# Shaping a minibinder against a Gimesia penicillinase repressor

The binder covers a mostly helical surface of the Gimesia penicillinase repressor, chiefly in its C-terminal portion. Leucines and methionines form hydrophobic patches there, bordered by charged side chains and a short polar loop.

Target sequence: MPRPTSKQPTELELEIIKILWRDGPSTVRHVREQLEPFRELAHNSVMTVMGIMTDKGYLRRRLQSNGSGYLYTARIRRNATVRGMLSDLVDRAFAGSTMDAILQLLDTSDLDTEELTQLRRELDRKAKERDS

The binder has 77 residues arranged in four helices.

Starting binder sequence: SDRENADRLYRAIDRKARNPTAKEPTEPVEELIRIMRQFSDKPPRIFAKFAIRGLIPILFGDDDDAIDEILAALAAA

Here is the predicted structure of the unmutated complex.
């Protein structure tokens, strides 16, 4: 059986996506330059990864009007990615127990009374939806 | 069950309110904070609040777009 396709970007893929979210449409050269503090990758290596990411649907690309190659944009959304990473972490690190994740976050936090009241209101709202 | 989950959370919130001393972060919690810091400069307390708010609907099987809006507020500068 082939290796299952990951729903989440790899660490390098996420770094590339974050550059595109921050900077907007970008060339491979720009992405490579922004990666340099973290990773020393050749231009062709970055180009290959971004091509694979385009095939995966993470990026879109269009040819520049001046003929200087492609401009890439992130196709996946920041909020959906963050939610996916949280769910994945719960699956991996909390044995799929969302309850254990919430309890550990609560126990290790320095939330104040107002913030705890807000969380209680969120829980009240969800409990009422269930009882309706 | 959803009722049992709600009861556990109410009790945990009440217990935390009576004894607000933060325990030492576990390795999974440290990783979660590190992930959240990739998307926001907010203090760790804010990460915990929004992470819990995002997880509560998931605990009750709800994946609607309102959760995404809360996480977007956390990620915005």

Every structure and outcome described here is computed, and none rests on a binding measurement. Each trial modifies the parent, meaning the best design so far, which at first is the starting sequence.

## 1. Asn5→Met/Leu32→Met

Binder Asn5, in helix 1, rests against target Met99. Binder Leu32, in helix 2, touches target Leu89 and Leu105.

Predicted binding is essentially unchanged, and the parent stays. Both methionines keep the old contacts, and Met32 also reaches target Phe94. These flexible chains seem to fit without offering a clear advantage.

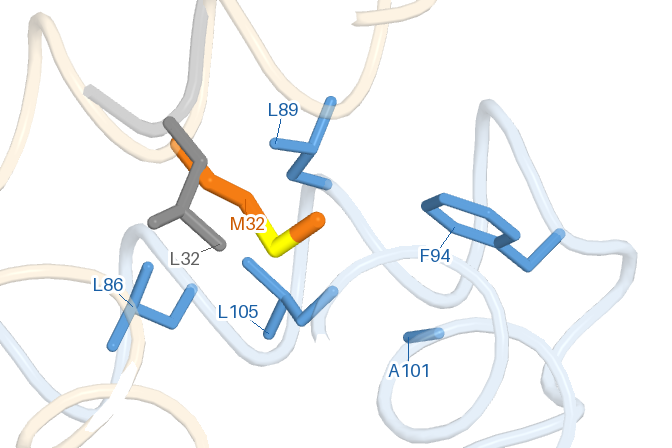
Leu32→Met, with the old side chain in gray, the new one in orange and target residues, including Leu89, Phe94 and Leu105, in blue. These views use one predicted model apiece and draw its polar contacts as dashes; the text follows the consensus of the predictions, so the two can differ.

## 2. Ala22→Pro/Leu32→Phe

Ala22, in the binder's first long loop, lies against target Ser109 and Asp110. Binder Leu32 again starts beside target Leu89 and Leu105.

The variant ranks about level with the parent and is not kept. Pro22 has the same partners as alanine, while Phe32 adds target Leu86. The patch apparently accepts hydrophobic side chains of several shapes.

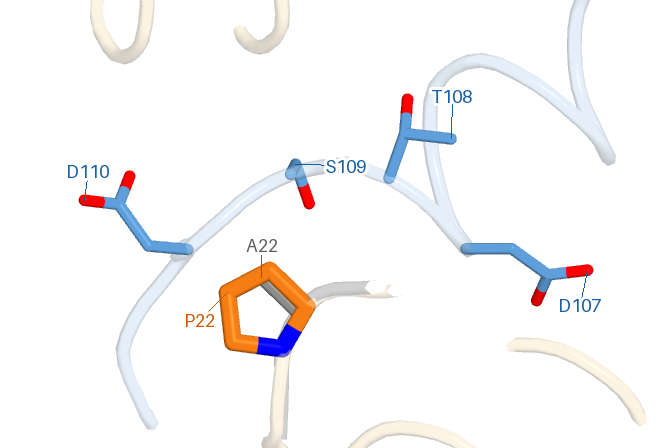
Ala22→Pro near target Asp107, Thr108, Ser109 and Asp110.

## 3. Ala6→Leu/Ile35→Val

Binder Ala6, in helix 1, only grazes target Leu123. Binder Ile35, in helix 2, contacts target Met85.

No clear shift in binding is predicted, so neither change is retained. Leu6 reaches target Leu123 and Ala127, and Val35 still meets Met85. Both changes may be neutral, or added packing at one site may offset a smaller side chain at the other.

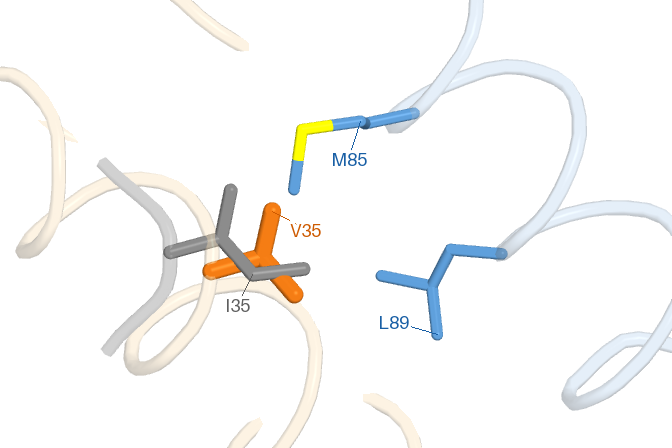
Ile35→Val beside target Met85 and Leu89.

## 4. Ile13→Val/Leu59→Ile

In binder helix 1, Ile13 sits against target Leu116 and Leu119. In helix 3, Leu59 touches target Thr98 and Met99.

The pair is predicted to stabilize the complex and becomes the parent. Val13 contacts target Arg120 and Leu123, while Ile59 keeps Met99 and makes a backbone hydrogen bond to target Arg130. Elsewhere, binder Arg8 gains a salt bridge to target Asp100. The altered shapes may let the helices settle differently, though neither change can be credited alone.

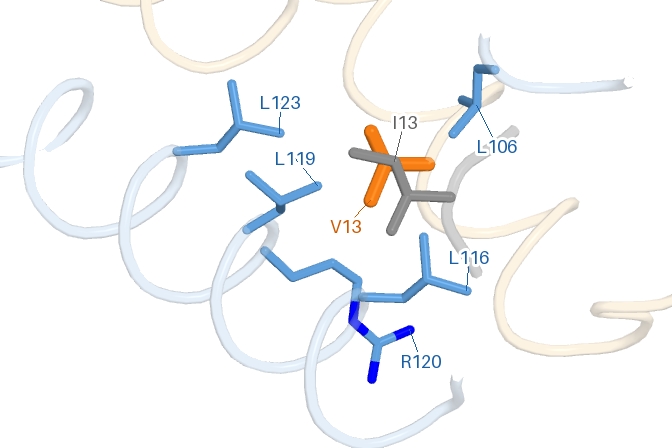
Ile13→Val among target Leu116, Leu119, Arg120 and Leu123.

## 5. Val29→Tyr/Ile35→Leu

Both positions belong to binder helix 2. In the current parent, Val29 touches target Phe94, Gln104, Leu105 and Thr108, and Ile35 touches target Met85, Leu86 and Leu89.

Predicted binding is sharply reduced, and the parent stands. Of those partners, Tyr29 retains only Thr108 and Leu35 only Met85. The ring may be too bulky for the valine's space, and leucine's different branching may fit less closely.

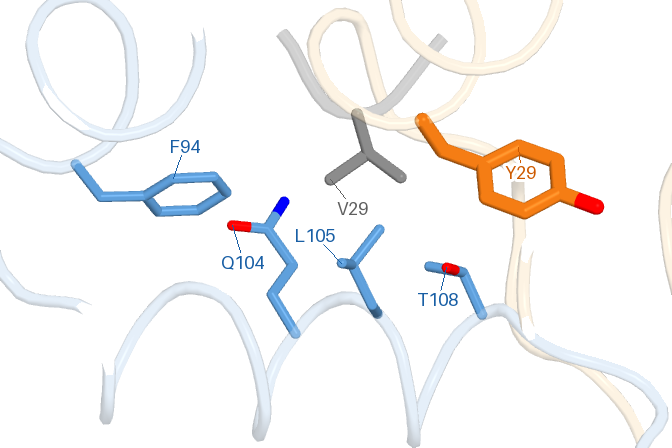
Val29→Tyr with target Phe94, Gln104, Leu105 and Thr108.

## 6. Tyr10→Lys/Lys23→Gly

Binder Tyr10, in helix 1, lies on target Leu123 and hydrogen-bonds to Asp124. Lys23, in the binder loop, leans on target Asp107, and their backbones share a hydrogen bond.

This design ranks far lower and is dropped. Lys10 forms a salt bridge with target Asp124 but brings positive charge near target Arg120. Gly23 preserves the backbone bond and loses the packing. Charge repulsion and a looser loop are both plausible costs.

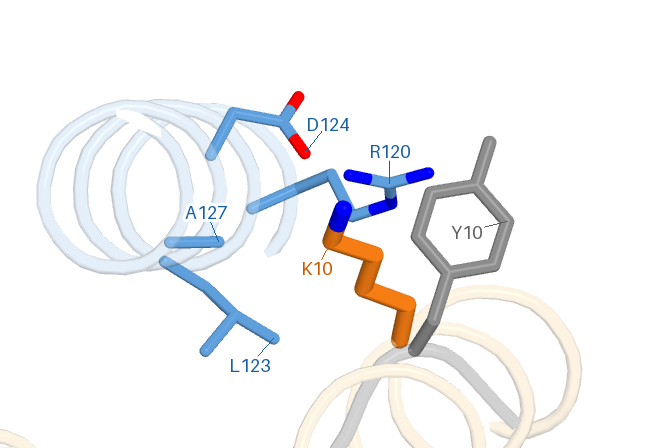
Tyr10→Lys near target Arg120, Leu123 and Asp124.

## 7. Asn5→Val/Ala77→Gln

Binder Asn5 contacts target Met99, whereas Ala77, at the binder's C-terminus, has no lasting contact with the target.

The changes are predicted to weaken binding greatly and are discarded. Val5 still touches Met99, and Gln77 finds no stable partner. Some packing shifts elsewhere, but the contacts do not explain so large a decline.

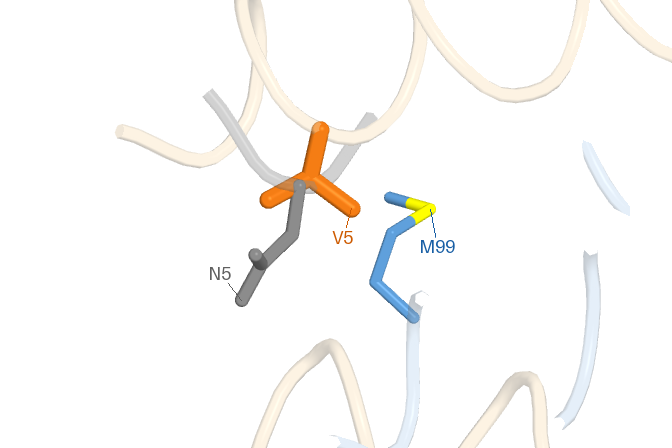
Asn5→Val next to target Met99.

## 8. Lys49→Arg/Ile67→Pro

Lys49, in binder helix 3, touches target Leu111 and Leu119 and forms a salt bridge with Glu115. Ile67, in binder helix 4, meets target Thr98.

A large destabilization of the complex is predicted, leaving the parent in place. Arg49 keeps the salt bridge but loses Leu119, and Pro67 makes no persistent target contact. Proline lacks the backbone amide hydrogen that helices use, so a disturbed helix 4 is a likely contributor.

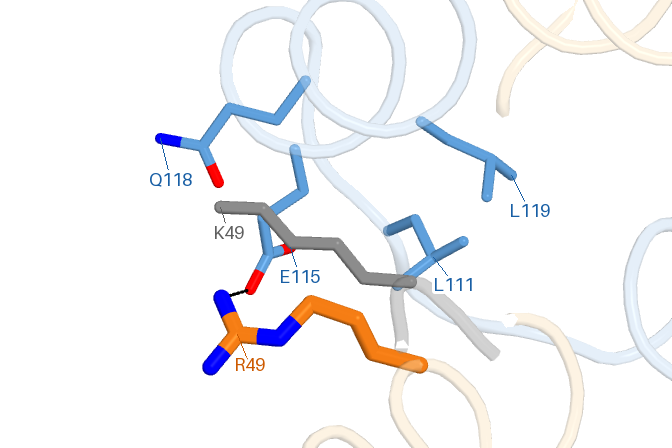
Lys49→Arg with target Leu111, Glu115, Gln118 and Leu119.

## 9. Pro57→Ala/Phe60→Leu

Late in binder helix 3, Pro57 brushes target Lys126. Binder Phe60 spreads across target Leu123, Lys126, Ala127 and Arg130, with a backbone hydrogen bond to the last.

Predicted binding is reduced, and the pair is set aside. Ala57 has no regular partner, while Leu60 keeps only the packing against Lys126 and Arg130. Losing the ring's broad coverage may matter in this parent, as may a change in helix shape without the proline.

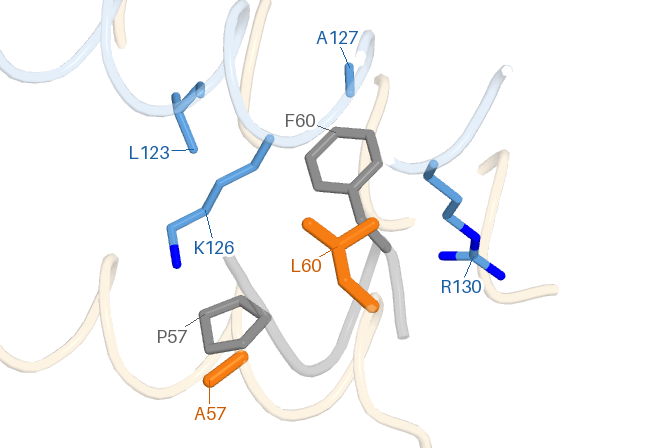
Pro57→Ala/Phe60→Leu beside target Leu123, Lys126, Ala127 and Arg130.

## 10. Val13→Tyr/Phe60→Gln

Binder Val13 sits against target Arg120 and Leu123, and binder Phe60 covers the neighbouring target patch from Leu123 to Arg130.

The variant ranks lower and is not carried forward. Tyr13 contacts target Leu106 and Arg120, while Gln60 scarcely reaches Lys126 and Arg130. The salt bridges from binder Asp2 to target Arg130 and from binder Lys49 to target Glu115 disappear. Glutamine probably supplies too little nonpolar surface, and tyrosine may displace helix 1.

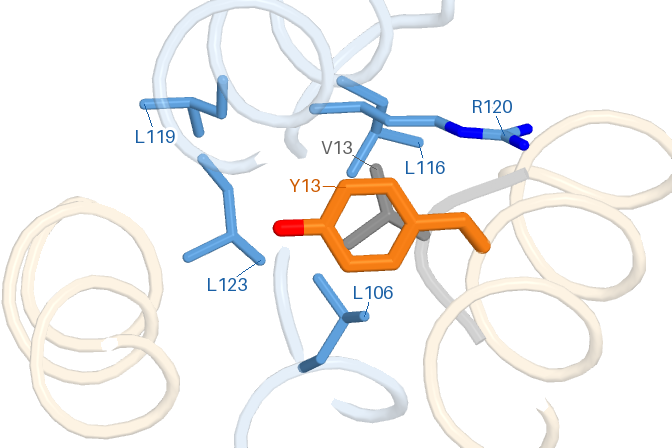
Val13→Tyr among target Leu106, Leu116, Arg120 and Leu123.

## 11. Ala6→Ile/Gly54→Val

Neither binder Ala6, in helix 1, nor Gly54, in helix 3, consistently touches the target in the parent.

Together the changes are predicted to strengthen binding, and this design becomes the parent. Ile6 reaches target Ala127 and Val54 reaches target Leu86. Binder Leu9 also gains contact with target Met99 and Ile102, although binder Arg8 loses its salt bridge. Filling unused space with hydrophobic groups is the likely benefit. Leu6 also reached Ala127 in trial 3 without a gain, but the different residue and background prevent assigning the credit to Val54.

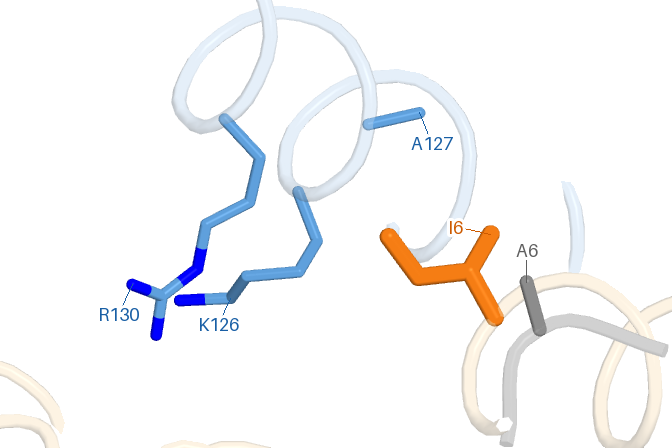
Ala6→Ile near target Lys126, Ala127 and Arg130.

## 12. Ala22→Pro/Ile59→Leu

Binder Ala22 now touches target Ser109. Binder Ile59, which here reverts to its starting identity, contacts target Thr98 and Met99.

Predicted binding stays about the same, so the parent is retained. Pro22 adds target Asp110, and Leu59 adds target Ile102. Proline again appears tolerated in the loop, and position 59 seems to accept either isomer.

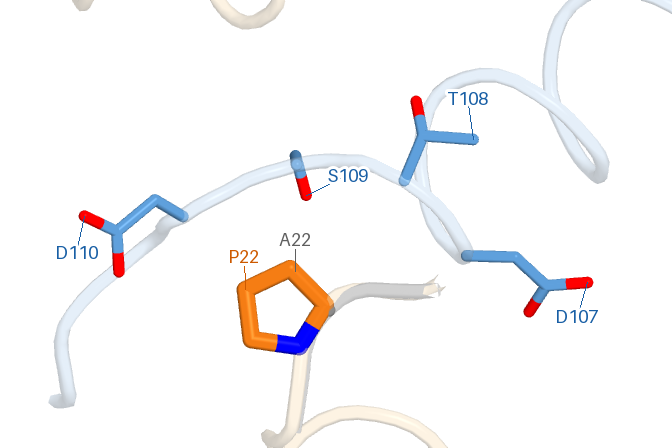
Ala22→Pro alongside target Asp107 through Asp110.

## 13. Tyr10→Arg/Lys23→Gly

Binder Tyr10 rests on target Arg120 and Leu123 and hydrogen-bonds to both the side chain and backbone of Asp124. Binder Lys23 has its packing and backbone bond with target Asp107.

The combination is predicted to destabilize the complex and is not adopted. Arg10 forms a salt bridge with Asp124 while sitting near the like charge of Arg120, and Gly23 holds only the backbone bond. The pattern resembles trial 6, with the same possible causes.

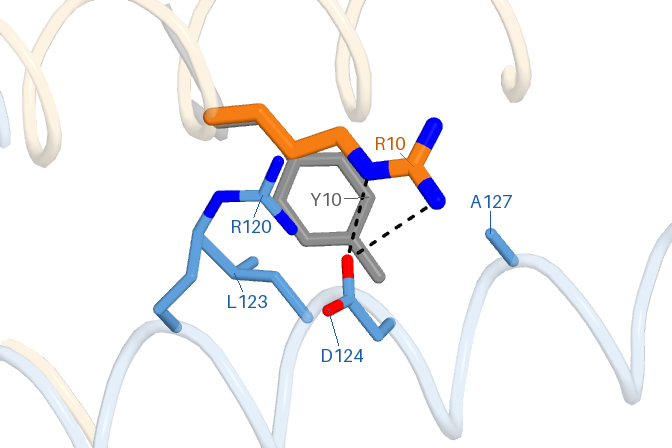
Tyr10→Arg beside target Arg120, Leu123 and Asp124.

## 14. Tyr10→Lys/Phe60→Leu

Binder Tyr10 starts with the same target partners, Arg120, Leu123 and Asp124. Binder Phe60 now touches only target Lys126 and Arg130, with a backbone bond to the latter.

The ranking hardly moves, and the parent remains. Lys10 again pairs with Asp124 close to Arg120. Leu60 keeps both packing partners but loses the hydrogen bond. Lysine is thus tolerable at position 10 here, which points toward Gly23 in the earlier declines. Likewise, trial 9 may reflect Ala57, or the wider contacts of Phe60 in that parent.

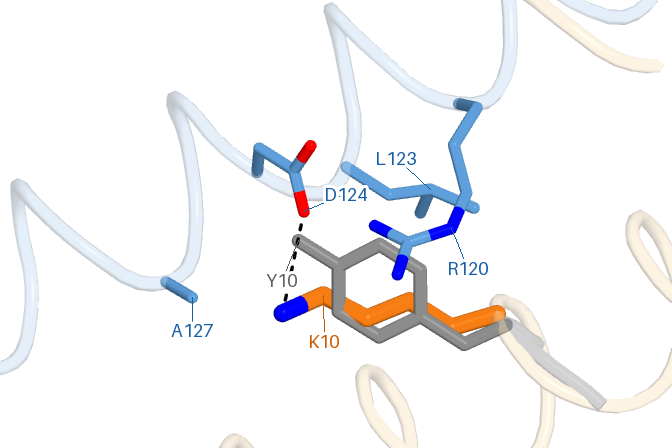
Tyr10→Lys with target Arg120, Leu123, Asp124 and Ala127.

## 15. Tyr10→Lys/Lys23→Gly

The changes of trial 6 recur on the current parent, where binder Tyr10 contacts target Arg120, Leu123 and Asp124, and binder Lys23 contacts target Asp107.

Binding is predicted to weaken, and the variant is dropped. Lys10 makes the same contacts as in trial 14, while Gly23 again keeps the backbone bond without the packing. Every design carrying Gly23 ranks lower, suggesting that a side chain here supports the contact or restrains the loop, although glycine is never tested alone.

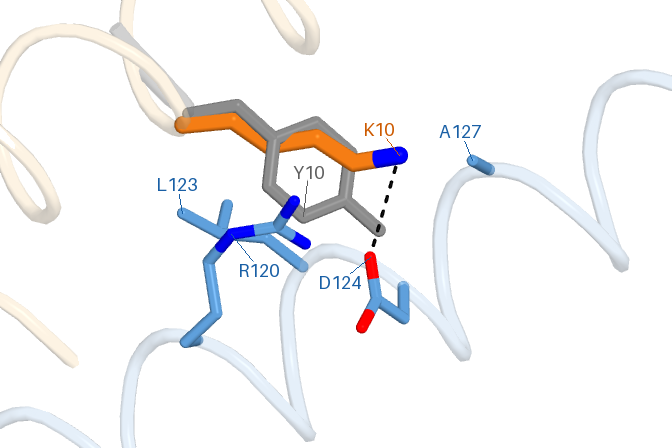
Tyr10→Lys facing target Arg120, Leu123 and Asp124.

## 16. Ile6→Thr/Asp63→Tyr

Binder Ile6 lies against target Ala127. Asp63, in the loop before binder helix 4, makes only glancing contact with target Arg83.

The design ranks much lower than the parent, which is kept. Thr6 hardly reaches Ala127, and Tyr63 has no consistent target partner. Lost hydrophobic packing may contribute, as may removing a negative charge near Arg83 or disturbing the loop.

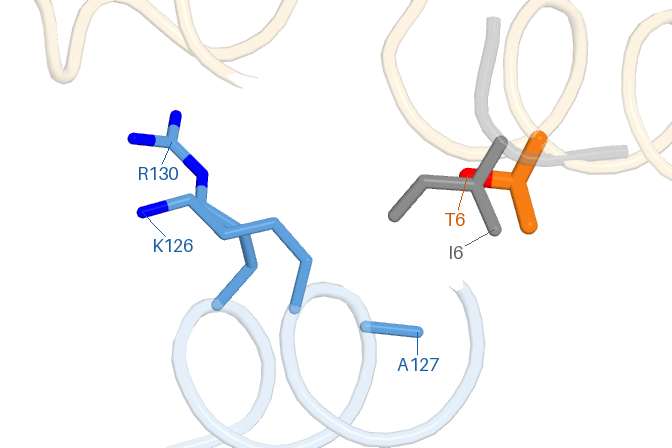
Ile6→Thr near target Lys126, Ala127 and Arg130.

## The resulting design and what the target favors

The best design comes from trial 11 and carries Ala6→Ile/Ile13→Val/Gly54→Val/Leu59→Ile. It ranks far higher than the start, and its interface is predicted with confidence.

Final binder sequence: SDRENIDRLYRAVDRKARNPTAKEPTEPVEELIRIMRQFSDKPPRIFAKFAIRVLIPIIFGDDDDAIDEILAALAAA

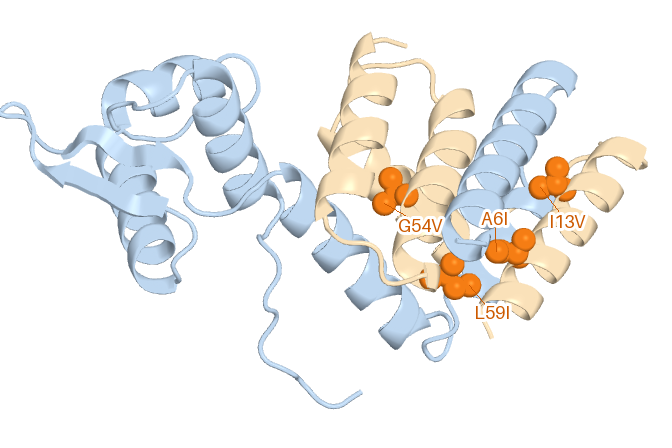
The whole final complex, with the target in pale blue, the binder in pale orange and side chains that differ from the start as orange spheres.

The predictions favor a broad hydrophobic face built from closely fitting side chains. Binder Leu32, Ile35, Val54 and Leu55 cover the target patch around Leu86, Leu89 and Leu105, while binder Phe39 reaches target Leu14, Trp21 and Val82. Binder Ile6, Leu9, Val13, Ile52 and Ile59 extend that face along the target helices from Met99 to Ala127. Compact, branched aliphatic residues feature in the favored combinations at binder positions 6, 13, 29 and 54. Positions 32 and 59 appear to allow several hydrophobic shapes, and position 60 takes phenylalanine or, in some settings, leucine.

Around this core, the modelled interface pairs binder Asp2, Asp14, Glu31, Asp64 and Asp68 with target arginines, and binder Arg45 and Arg53 with target acidic residues, though no trial changes these positions. Binder position 10 can engage target Asp124 through either tyrosine or lysine.

The predictions disfavor designs with tyrosine at binder position 13 or 29, glycine at 23, proline at 67, or polar replacements at 6 and 60. Variants carrying Val5, Ala57 or Tyr63 also rank lower, for less evident reasons. All of these cautions come from paired changes, so each remains an inference about the individual residue.